Antibody Fv variants against an Actinomyces ruminicola DNA methyltransferase

The target was an adenine-specific, site-specific DNA methyltransferase from Actinomyces ruminicola, possibly a single domain of it. The site comprised a helix bearing alanines and aspartates, with neighbouring strands and loops.

Target sequence: MANQAELGQFFTPTAVARIMADLVHLPASGTLRVLDPGAGSGMLSAAVVDRVRRERPDVQVSVTAVELDQRLWPVLADTLADCAAESGVRTSLVKSDFVQWALHTDERFDVVIQNPPYHKKGVSILVPVGGG

Starting Fv: VH: QVQLVQSGAEVKKPGASVKVSCKASGYTSGDYYIHWVRQAPGQGLEWIGEFFIARSKTNYNEKFKSKATMTVDTSTNTAYMELSSLRSEDTAVYYCASSLANSSFGILEYWGQGTLVTVSS VL: DIQMTQSPSSLSASVGDRVTITCSASSSIEYLYWYQQKPGKAPKLLIYDATNLQSGVPSRFSGSGSGTDYTFTISSLQPEDIATYYCQQYNNGRYTFGQGTKVEIK

Computed backbone of the complex, before any changes:
């Protein structure tokens, strides 16, 4: 299918993903609810899951990964399946535009992870929105 | 609509093994779990283990690791649980149950009808 | 492993009575489910995430609680509610059922 080079413009390098995952505040216990609003290949989500399982193995992690680009859905699904194979991990792939999805969801999240776009601001606003 | 259909009742002698099947329908991908749960006559429910279909990943209740082996045939969407070295105390109804990978942690949403395994001399 | 203790182990009540079943965890948990098992049938999920009614389940069933103490309530017992009720917890790959509560009609 699409090779890694053709999709590379949408992928977060592994080293960058790990650095960004290290910035996340991990709870001591309970569940970490992660939103990845422009998930790409899922590398940021995978890095967060990996860090939680390594550093806080008693914390459950749920990842909601939103991705509009259908070219990325197969690789994202594959990444999320790898994550979900770990005990205490749940994943959801949302095939949607993030803003449209956010307007109709009432899910709440503890953290939003987002690779700063290569040339745009990486500010994210967590808003509990009505589901719908 | 998700359905789980299990194989029929089995009668076995001590020392034998048995393989119970659970055919799943209604899932559109392998992003779901099949669980096995047992219920001895007149007793409560015990979780045996879970199998994540997409990655063939198992997670066993430690109590059952030497007793039960879970496998899946993805070409037929059929999960199997083999019980080895059967003893009379393995007599029970064995249920399969399922949940999606994106569902609430620990939910056992859909259930098969159960398979009675009787171990007697 | 986290143990789940249900109380009572059995009860008998009249049609229309309020029935309450409790489930206590040996340590704090976040995910708790209630199942109904009618005689000779598979368990059926009634309540997910401690408080949420599963689709198609009558509104007389409810759940509450958090941490270590959880409650399941039938607001007005009906004849078809004769069953054994189980709580079940999940924590980090571990699933534990309570021992069950048998509910009968007087």
């Amino acid at each position: 299918m699409a090779n890694q080079a053709e999709l590379g413009q949408f992928f977060t390098p592994t080293a960058v993903a790990r650095i960004m995952a290290d910035l996340v505040h991990l709870p001591a216990s309970g569940t970490l609810r992660v939103l990845d609003p422009g998930a790409g290949s899922g590398m940021l989500s995978a890095a967060v899951v990996d860090r939680v399982r390594r550093e806080r193995p008693d914390v459950q992690v749920s990842v909601t990964a939103v991705e509009l680009d259908q070219r990325l859905w197969p690789v994202l699904a594959d990444t999320l399946a790898d994550c979900a194979a770990e005990s205490g991990v749940r994943t959801s792939l949302v095939k949607s535009d993030f803003v449209q999805w956010a307007l109709h969801t009432d899910e709440r999240f503890d953290v939003v992870i987002q690779n700063p776009p290569y040339h745009k601001k990486g500010v994210s606003i967590l808003v509990p929105v009505g589901g719908g | 609509q998700v359905q789980l259909v299990q194989s029929g009742a089995e009668v076995k002698k001590p020392g034998a093994s048995v393989k119970v099947s659970c055919k799943a329908s209604g899932y559109t991908s392998g992003d779901y779990y099949i669980h096995w749960v047992r219920q001895a006559p007149g007793q409560g429910l015990e979780w045996i283990g879970e199998f994540f279909i997409a990655r063939s990943k198992t997670n066993y209740n430690e109590k059952f690791k030497s007793k039960a082996t879970m496998t899946v045939d993805t070409s037929t969407n059929t999960a199997y649980m083999e019980l080895s070295s059967l003893r009379s105390e393995d007599t029970a109804v064995y249920y399969c149950a399922s949940s999606l990978a994106n569902s609430s942690f620990g939910i056992l949403e859909y259930w098969g009808q159960g398979t009675l395994v009787t171990v007697s001399s | 492993d986290i143990q789940m203790t249900q109380s009572p182990s059995s009860l008998s009540a009249s049609v229309g009575d309020r029935v309450t079943i409790t489930c206590s965890a040996s340590s704090s948990i976040e995910y708790l489910y209630w199942y109904q098992q009618k005689p000779g049938k598979a368990p059926k999920l009634l309540i997910y995430d401690a408080t949420n009614l599963q689709s198609g389940v009558p509104s007389r069933f409810s759940g509450s609680g958090s941490g270590t103490d959880y409650t399941f309530t039938i607001s007005s017992l009906q004849p078809e509610d004769i069953a054994t009720y189980y709580c079940q917890q999940y924590n980090n790959g571990r699933y534990t059922f309570g021992q069950g509560t048998k509910v009968e009609i007087k």

Every structure and binding outcome here came from computation, not experiment. H: and L: mark the antibody's heavy and light chains, and unprefixed residues are the target's. Numbering is sequential along each chain. Each variant was compared with the baseline, the best design up to that point.

The first variant combined H:p.Arg55Leu, H:p.Ser104Asp and L:p.Tyr31Lys. H:Arg55 in CDR-H2 had formed salt bridges with Asp78 and Asp82, H:Ser104 in CDR-H3 had grazed Arg90, and L:Tyr31 in CDR-L1 had hydrogen-bonded to Thr31. The prediction was a large loss in affinity. The complex could not be modelled reliably. Removing the charge facing the aspartates may have contributed, but no substitution was tested alone.

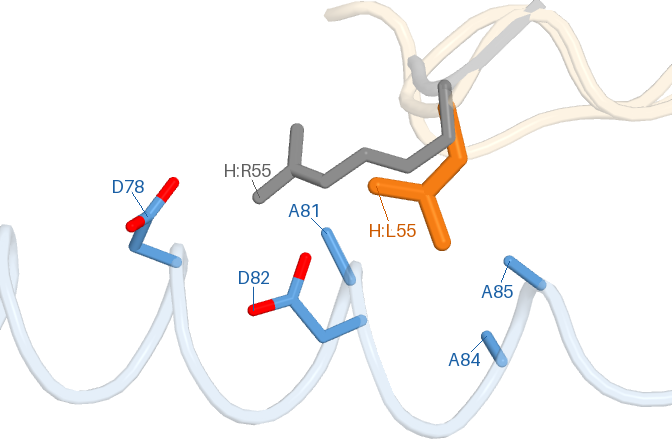
H:p.Arg55Leu overlaid on the baseline pose near Asp78 and Asp82, with the old side chain gray, the new one orange and target residues blue. Here and below, any dashes link polar atoms that lie close in one sampled model; the description keeps to bonds found in a majority of the models.

L:p.Glu30Lys replaced a CDR-L1 glutamate that had hydrogen-bonded to Thr31 and formed a salt bridge with Arg33. With it in place, the Fv was predicted to bind far worse. No dependable pose emerged, possibly because lysine put a positive charge beside Arg33.

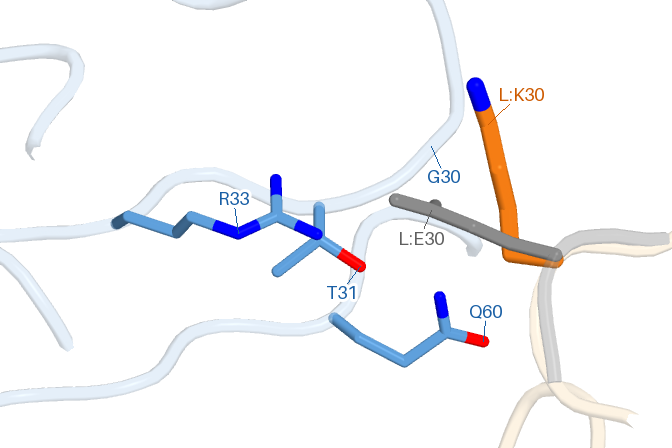
L:p.Glu30Lys overlaid on the baseline pose near Thr31 and Arg33.

H:p.Gly106Asp changed a CDR-H3 glycine in light contact with Arg90. Modelled binding was much weaker than the baseline's. The Fv's placement was uncertain. Although aspartate can pair with arginine, the loop may have needed glycine's small size or backbone freedom.

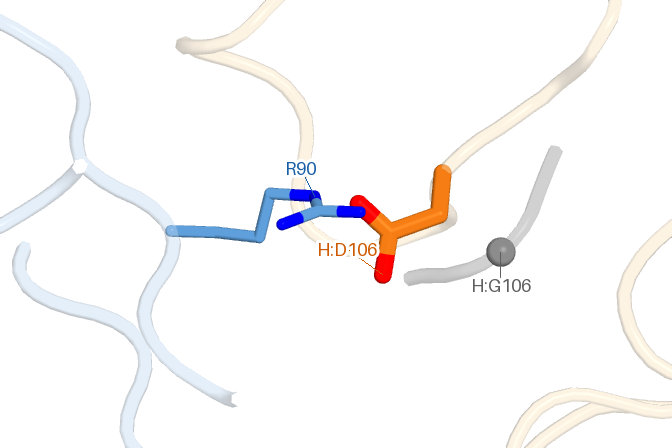
H:p.Gly106Asp overlaid on the baseline pose beside Arg90.

H:p.Arg55Lys came with L:p.Tyr90Pro. H:Arg55 had paired with Asp78 and Asp82, while L:Tyr90 in CDR-L3 had rested against Gln60 and hydrogen-bonded to the Gly88 backbone. The variant gained predicted affinity and became the baseline. H:Lys55 kept the salt bridges and lay along Ala81, Asp82 and Ala85, whereas L:Pro90 only brushed Gln60. Elsewhere, H:Asn59 gained a hydrogen bond to Ser87, H:Phe105 reached Thr31, and L:Tyr31 lost its bond to Thr31. Lysine plausibly suited the acidic helix, but neither substitution could be credited separately.

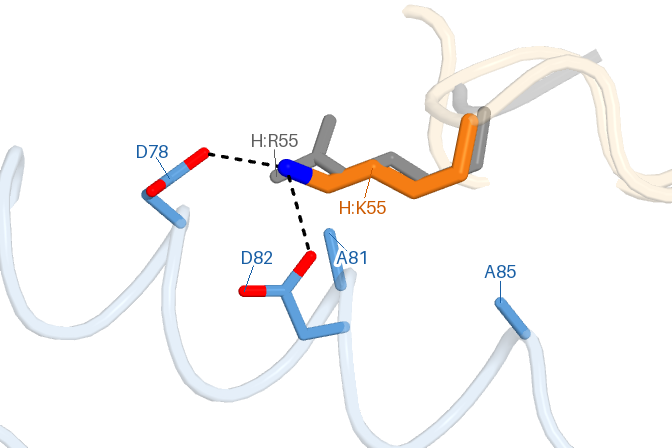
H:p.Arg55Lys with Asp78, Ala81, Asp82 and Ala85.

L:p.Tyr31Asn replaced a tyrosine that now hydrogen-bonded to Arg33. The resulting Fv was expected to bind far worse. L:Asn31 bonded to Gln60, but hydrogen bonds from H:Ala101 to the Thr91 backbone and from L:Glu30 to the Thr31 backbone disappeared. Losses in both chains suggested that the Fv had shifted in this background.

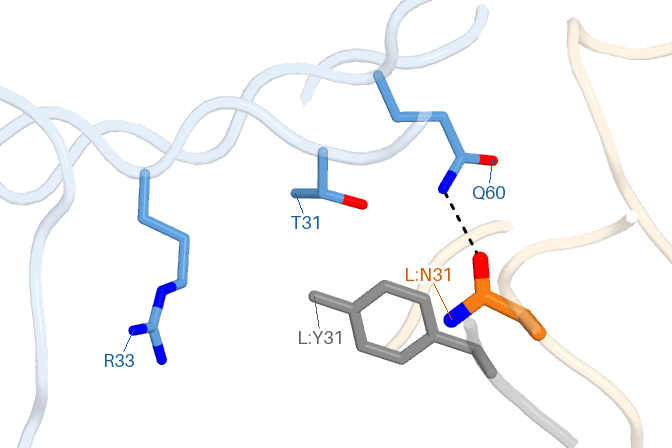
L:p.Tyr31Asn with Thr31, Arg33 and Gln60.

L:p.Asn92Ile removed a CDR-L3 asparagine that had hydrogen-bonded to Arg53, Pro57, Asp58 and Gln60. Computed binding was stronger than the baseline's, and the substitution was kept. Isoleucine nestled against Asp58, Val59, Gln60, Ser87 and Gly88. Filling the space between these loops probably outweighed the lost hydrogen bonds, which at a protein surface compete with water.

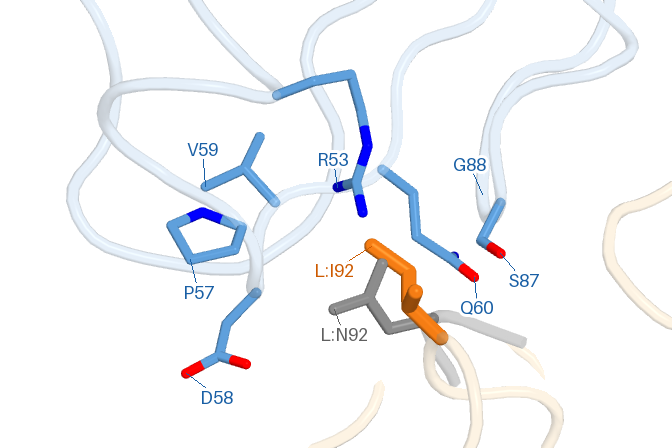
L:p.Asn92Ile with Arg53, Asp58, Gln60, Ser87 and Gly88.

H:p.Phe52Leu was paired with L:p.Glu30Asp. H:Phe52 in CDR-H2 had covered Ala81, Ala84 and Ala85, and L:Glu30 had touched Gly30 and hydrogen-bonded to Thr31. Predicted affinity fell sharply. No reliable complex was obtained. Leucine may have covered the flat alanine patch less well than a ring, or aspartate may have lacked reach.

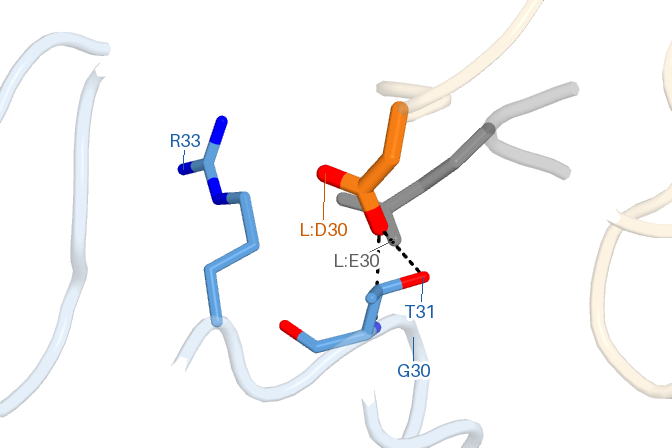
L:p.Glu30Asp overlaid on the baseline pose near Gly30, Thr31 and Arg33.

The next variant combined H:p.Leu100Pro, L:p.Tyr31Asn and the reversion L:p.Pro90Tyr. H:Leu100 in CDR-H3 had made no lasting target contact, L:Tyr31 had skimmed Thr31 and Gln60, and L:Pro90 had brushed Gln60. With these in place, the Fv was predicted to bind far better, and all three were carried forward. L:Tyr90 regained its hydrogen bond to the Gly88 backbone, L:Asn31 bonded to Gln60, and H:Pro100 also lacked a lasting contact. Hydrogen bonds from H:Asn59 to Ser87 and from L:Glu30 to Thr31 were lost. Proline may have stiffened CDR-H3, though the contributions were not separable. Since L:p.Tyr31Asn had fared badly alone, its effect apparently depended on the surrounding sequence.

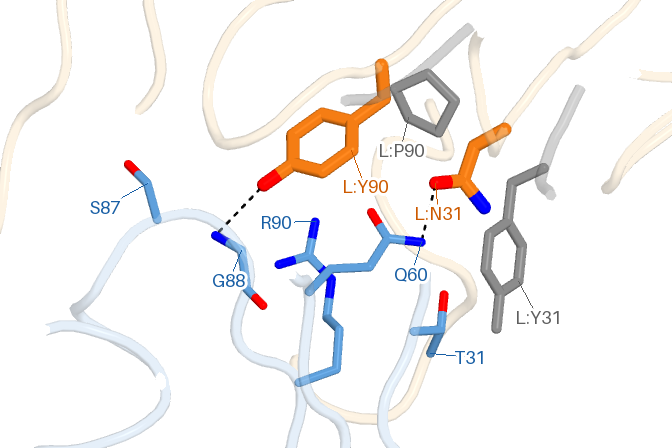
L:p.Pro90Tyr and L:p.Tyr31Asn with Thr31, Gln60 and Gly88.

H:p.Phe105Val changed a CDR-H3 residue that had spanned Thr31, Gln60 to Ser62, and Gly88 to Arg90. Modelled binding was weaker than the baseline's. Valine reached only Gln60 and Arg90, and H:Lys57 lost a salt bridge with Glu86. The smaller side chain probably could not cover the strands as the ring had.

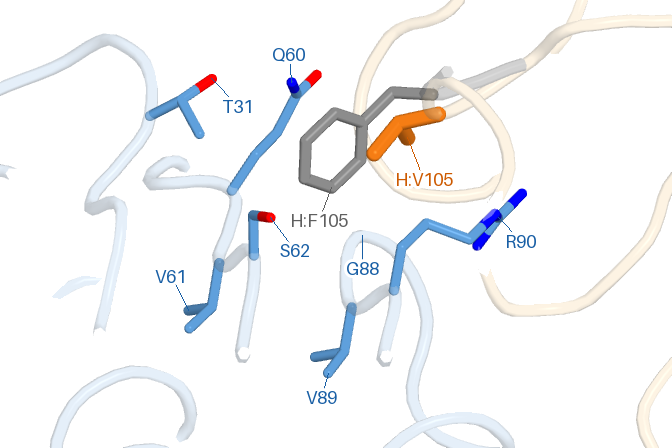
H:p.Phe105Val with Thr31, Gln60 to Ser62, and Gly88 to Arg90.

H:p.Asn102Val altered a CDR-H3 residue that had paired backbones with Thr91 and leaned on Ser92. The computed result was a loss in affinity. Valine still touched Ser92, but neither it nor H:Ala101 bonded to Thr91, and H:Tyr33 lost its bond to Val89. L:Tyr90 and L:Ile92 gained contacts with Gln60. Valine's branching close to the backbone may have disturbed the loop's pairing with the strand.

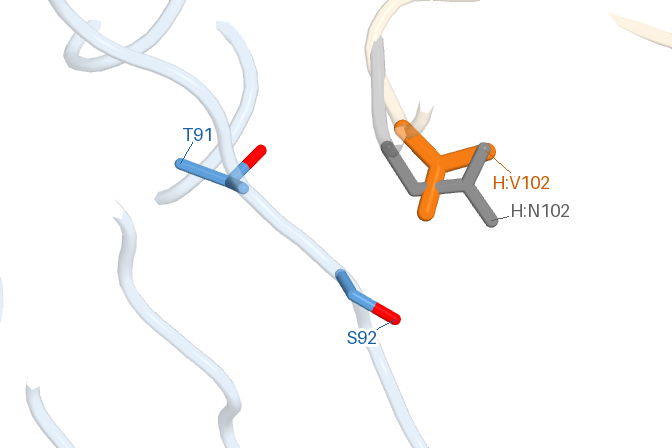
H:p.Asn102Val with Thr91 and Ser92.

H:p.Phe52Ile, L:p.Asn31Arg and L:p.Tyr90Val were made together. The old residues had contacted the helix alanines, Gln60 and Gly88, respectively. This Fv was expected to bind far worse. Its pose was unresolved, so the loss of aromatic rings and the added bulk of arginine remained only possible causes.

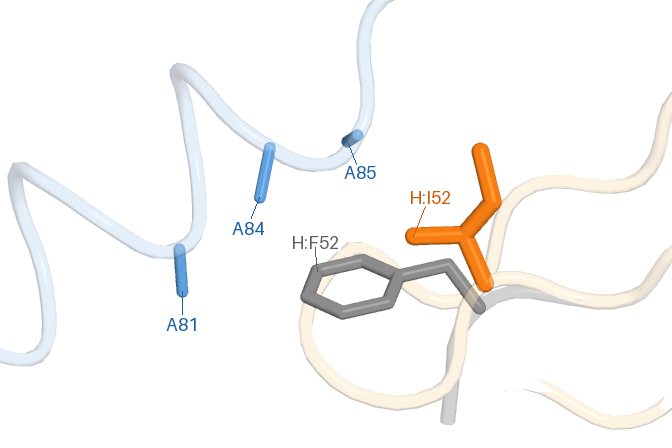
H:p.Phe52Ile overlaid on the baseline pose near Ala81, Ala84 and Ala85.

Another variant carried H:p.Phe52Leu, H:p.Ser104Gln and L:p.Tyr90Leu. H:Phe52 had covered the alanines, H:Ser104 had grazed Arg90, and L:Tyr90 had bonded to Gly88. Predicted binding was much weaker than the baseline's. New contacts could not be assigned with confidence. Poorer coverage of the helix was again a candidate, alongside leucine's inability to replace the tyrosine's hydrogen bond.

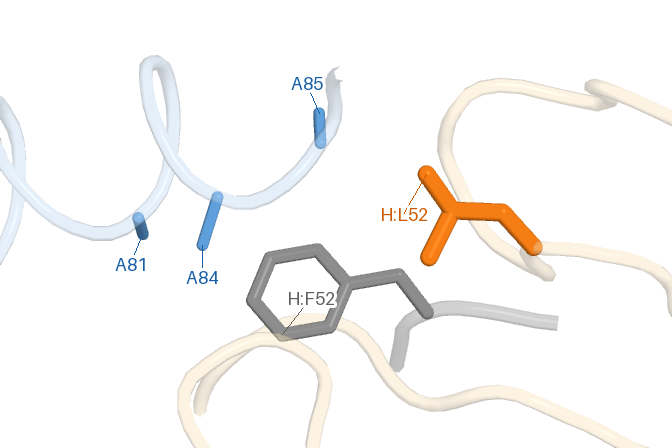
H:p.Phe52Leu with Ala81, Ala84 and Ala85.

H:p.Tyr33Leu accompanied L:p.Tyr90Leu. H:Tyr33 in CDR-H1 had lain against Arg90, hydrogen-bonding to it and to the backbones of Ala84 and Val89, while L:Tyr90 had bonded to Gly88. Modelled affinity dropped steeply. No trustworthy pose was found, perhaps because leucine offered neither the ring nor the hydroxyl of tyrosine.

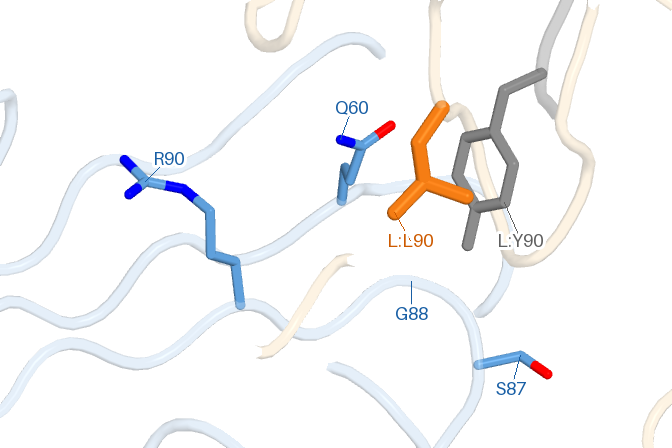
L:p.Tyr90Leu with Gln60, Ser87, Gly88 and Arg90.

H:p.Tyr33Asn was combined with H:p.Ala101Phe and H:p.Ser103His, both in CDR-H3. H:Tyr33 had linked Ala84, Val89 and Arg90, H:Ala101 had paired backbones with Thr91, and H:Ser103 had skimmed Arg90. With these substitutions, the Fv was predicted to bind far worse. H:Asn33 only grazed Ala84 and Arg90. H:Phe101 kept the Thr91 bond and contacted Ala81 and Ala84, and H:His103 made a backbone hydrogen bond to Arg90. H:Phe52 left those alanines for Glu86 and Ser87, and H:Lys55 lost its salt bridge with Asp78. The new ring may have displaced H:Phe52, compounding the loss of the tyrosine.

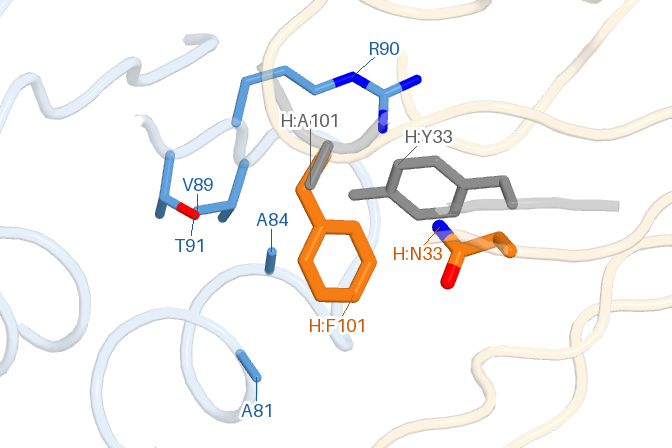
H:p.Ala101Phe and H:p.Tyr33Asn with Ala81, Ala84, Val89, Arg90 and Thr91.

H:p.Tyr33Thr and L:p.Asn31Ala replaced the same tyrosine and the asparagine bonded to Gln60. The predicted loss in affinity was large. The Fv could not be placed reliably. Threonine was probably too short to reproduce the tyrosine's contacts, and alanine's side chain could not form hydrogen bonds.

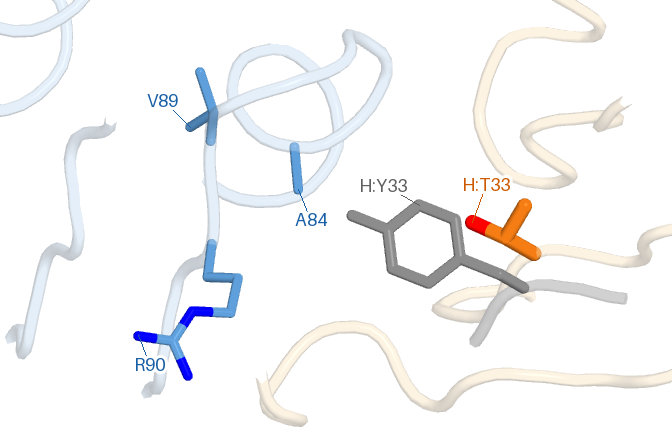
H:p.Tyr33Thr with Ala84, Val89 and Arg90.

H:p.Phe52Leu was joined by L:p.Ile92Gly. H:Phe52 had rested on the helix alanines, and L:Ile92 against Asp58, Gln60 and Ser87. Computed binding was far weaker than the baseline's. The model gave no convincing arrangement, plausibly because both substitutions removed nonpolar surface from the interface.

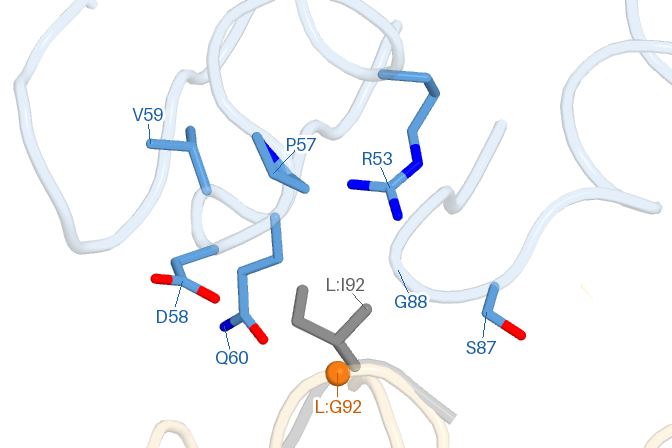
L:p.Ile92Gly overlaid on the baseline pose near Asp58, Gln60 and Ser87.

The best design was the eighth variant, which differed from the start by H:p.Arg55Lys, H:p.Leu100Pro, L:p.Tyr31Asn and L:p.Asn92Ile. Its interface was modelled with confidence, and its predicted binding was far better than the starting Fv's.

Final Fv: VH: QVQLVQSGAEVKKPGASVKVSCKASGYTSGDYYIHWVRQAPGQGLEWIGEFFIAKSKTNYNEKFKSKATMTVDTSTNTAYMELSSLRSEDTAVYYCASSPANSSFGILEYWGQGTLVTVSS VL: DIQMTQSPSSLSASVGDRVTITCSASSSIENLYWYQQKPGKAPKLLIYDATNLQSGVPSRFSGSGSGTDYTFTISSLQPEDIATYYCQQYNIGRYTFGQGTKVEIK

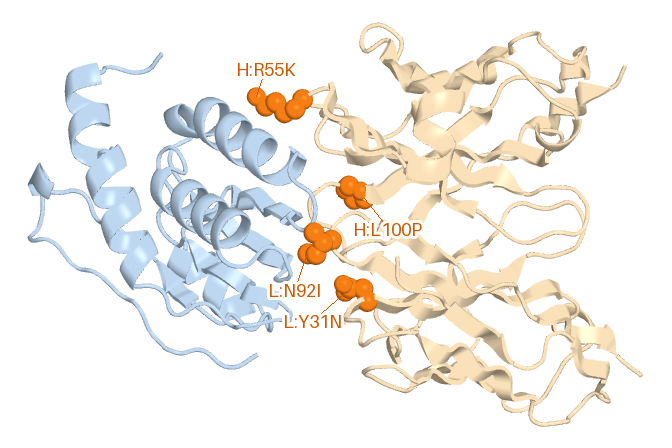
The final complex, with the target pale blue, the Fv pale orange and side chains that differ from the start as orange spheres.

Overall, the predictions favored an aromatic heavy-chain core: H:Phe52 over the helix alanines, H:Tyr33 bonding to Ala84, Val89 and Arg90, and H:Phe105 across the strands. Only H:Phe105 of these was changed in isolation. Around that core they favored a positive residue at H:55 facing Asp78 and Asp82, and a CDR-H3 in which H:Ala101 and H:Asn102 paired backbones with Thr91. In the light chain they favored nonpolar L:Ile92 between the loops, with hydrogen-bonding L:Asn31 and L:Tyr90 doing well as a set with H:Pro100. They disfavored variants that shrank the core aromatics, put lysine at L:30 or aspartate at H:106, or broke the pairing with Thr91.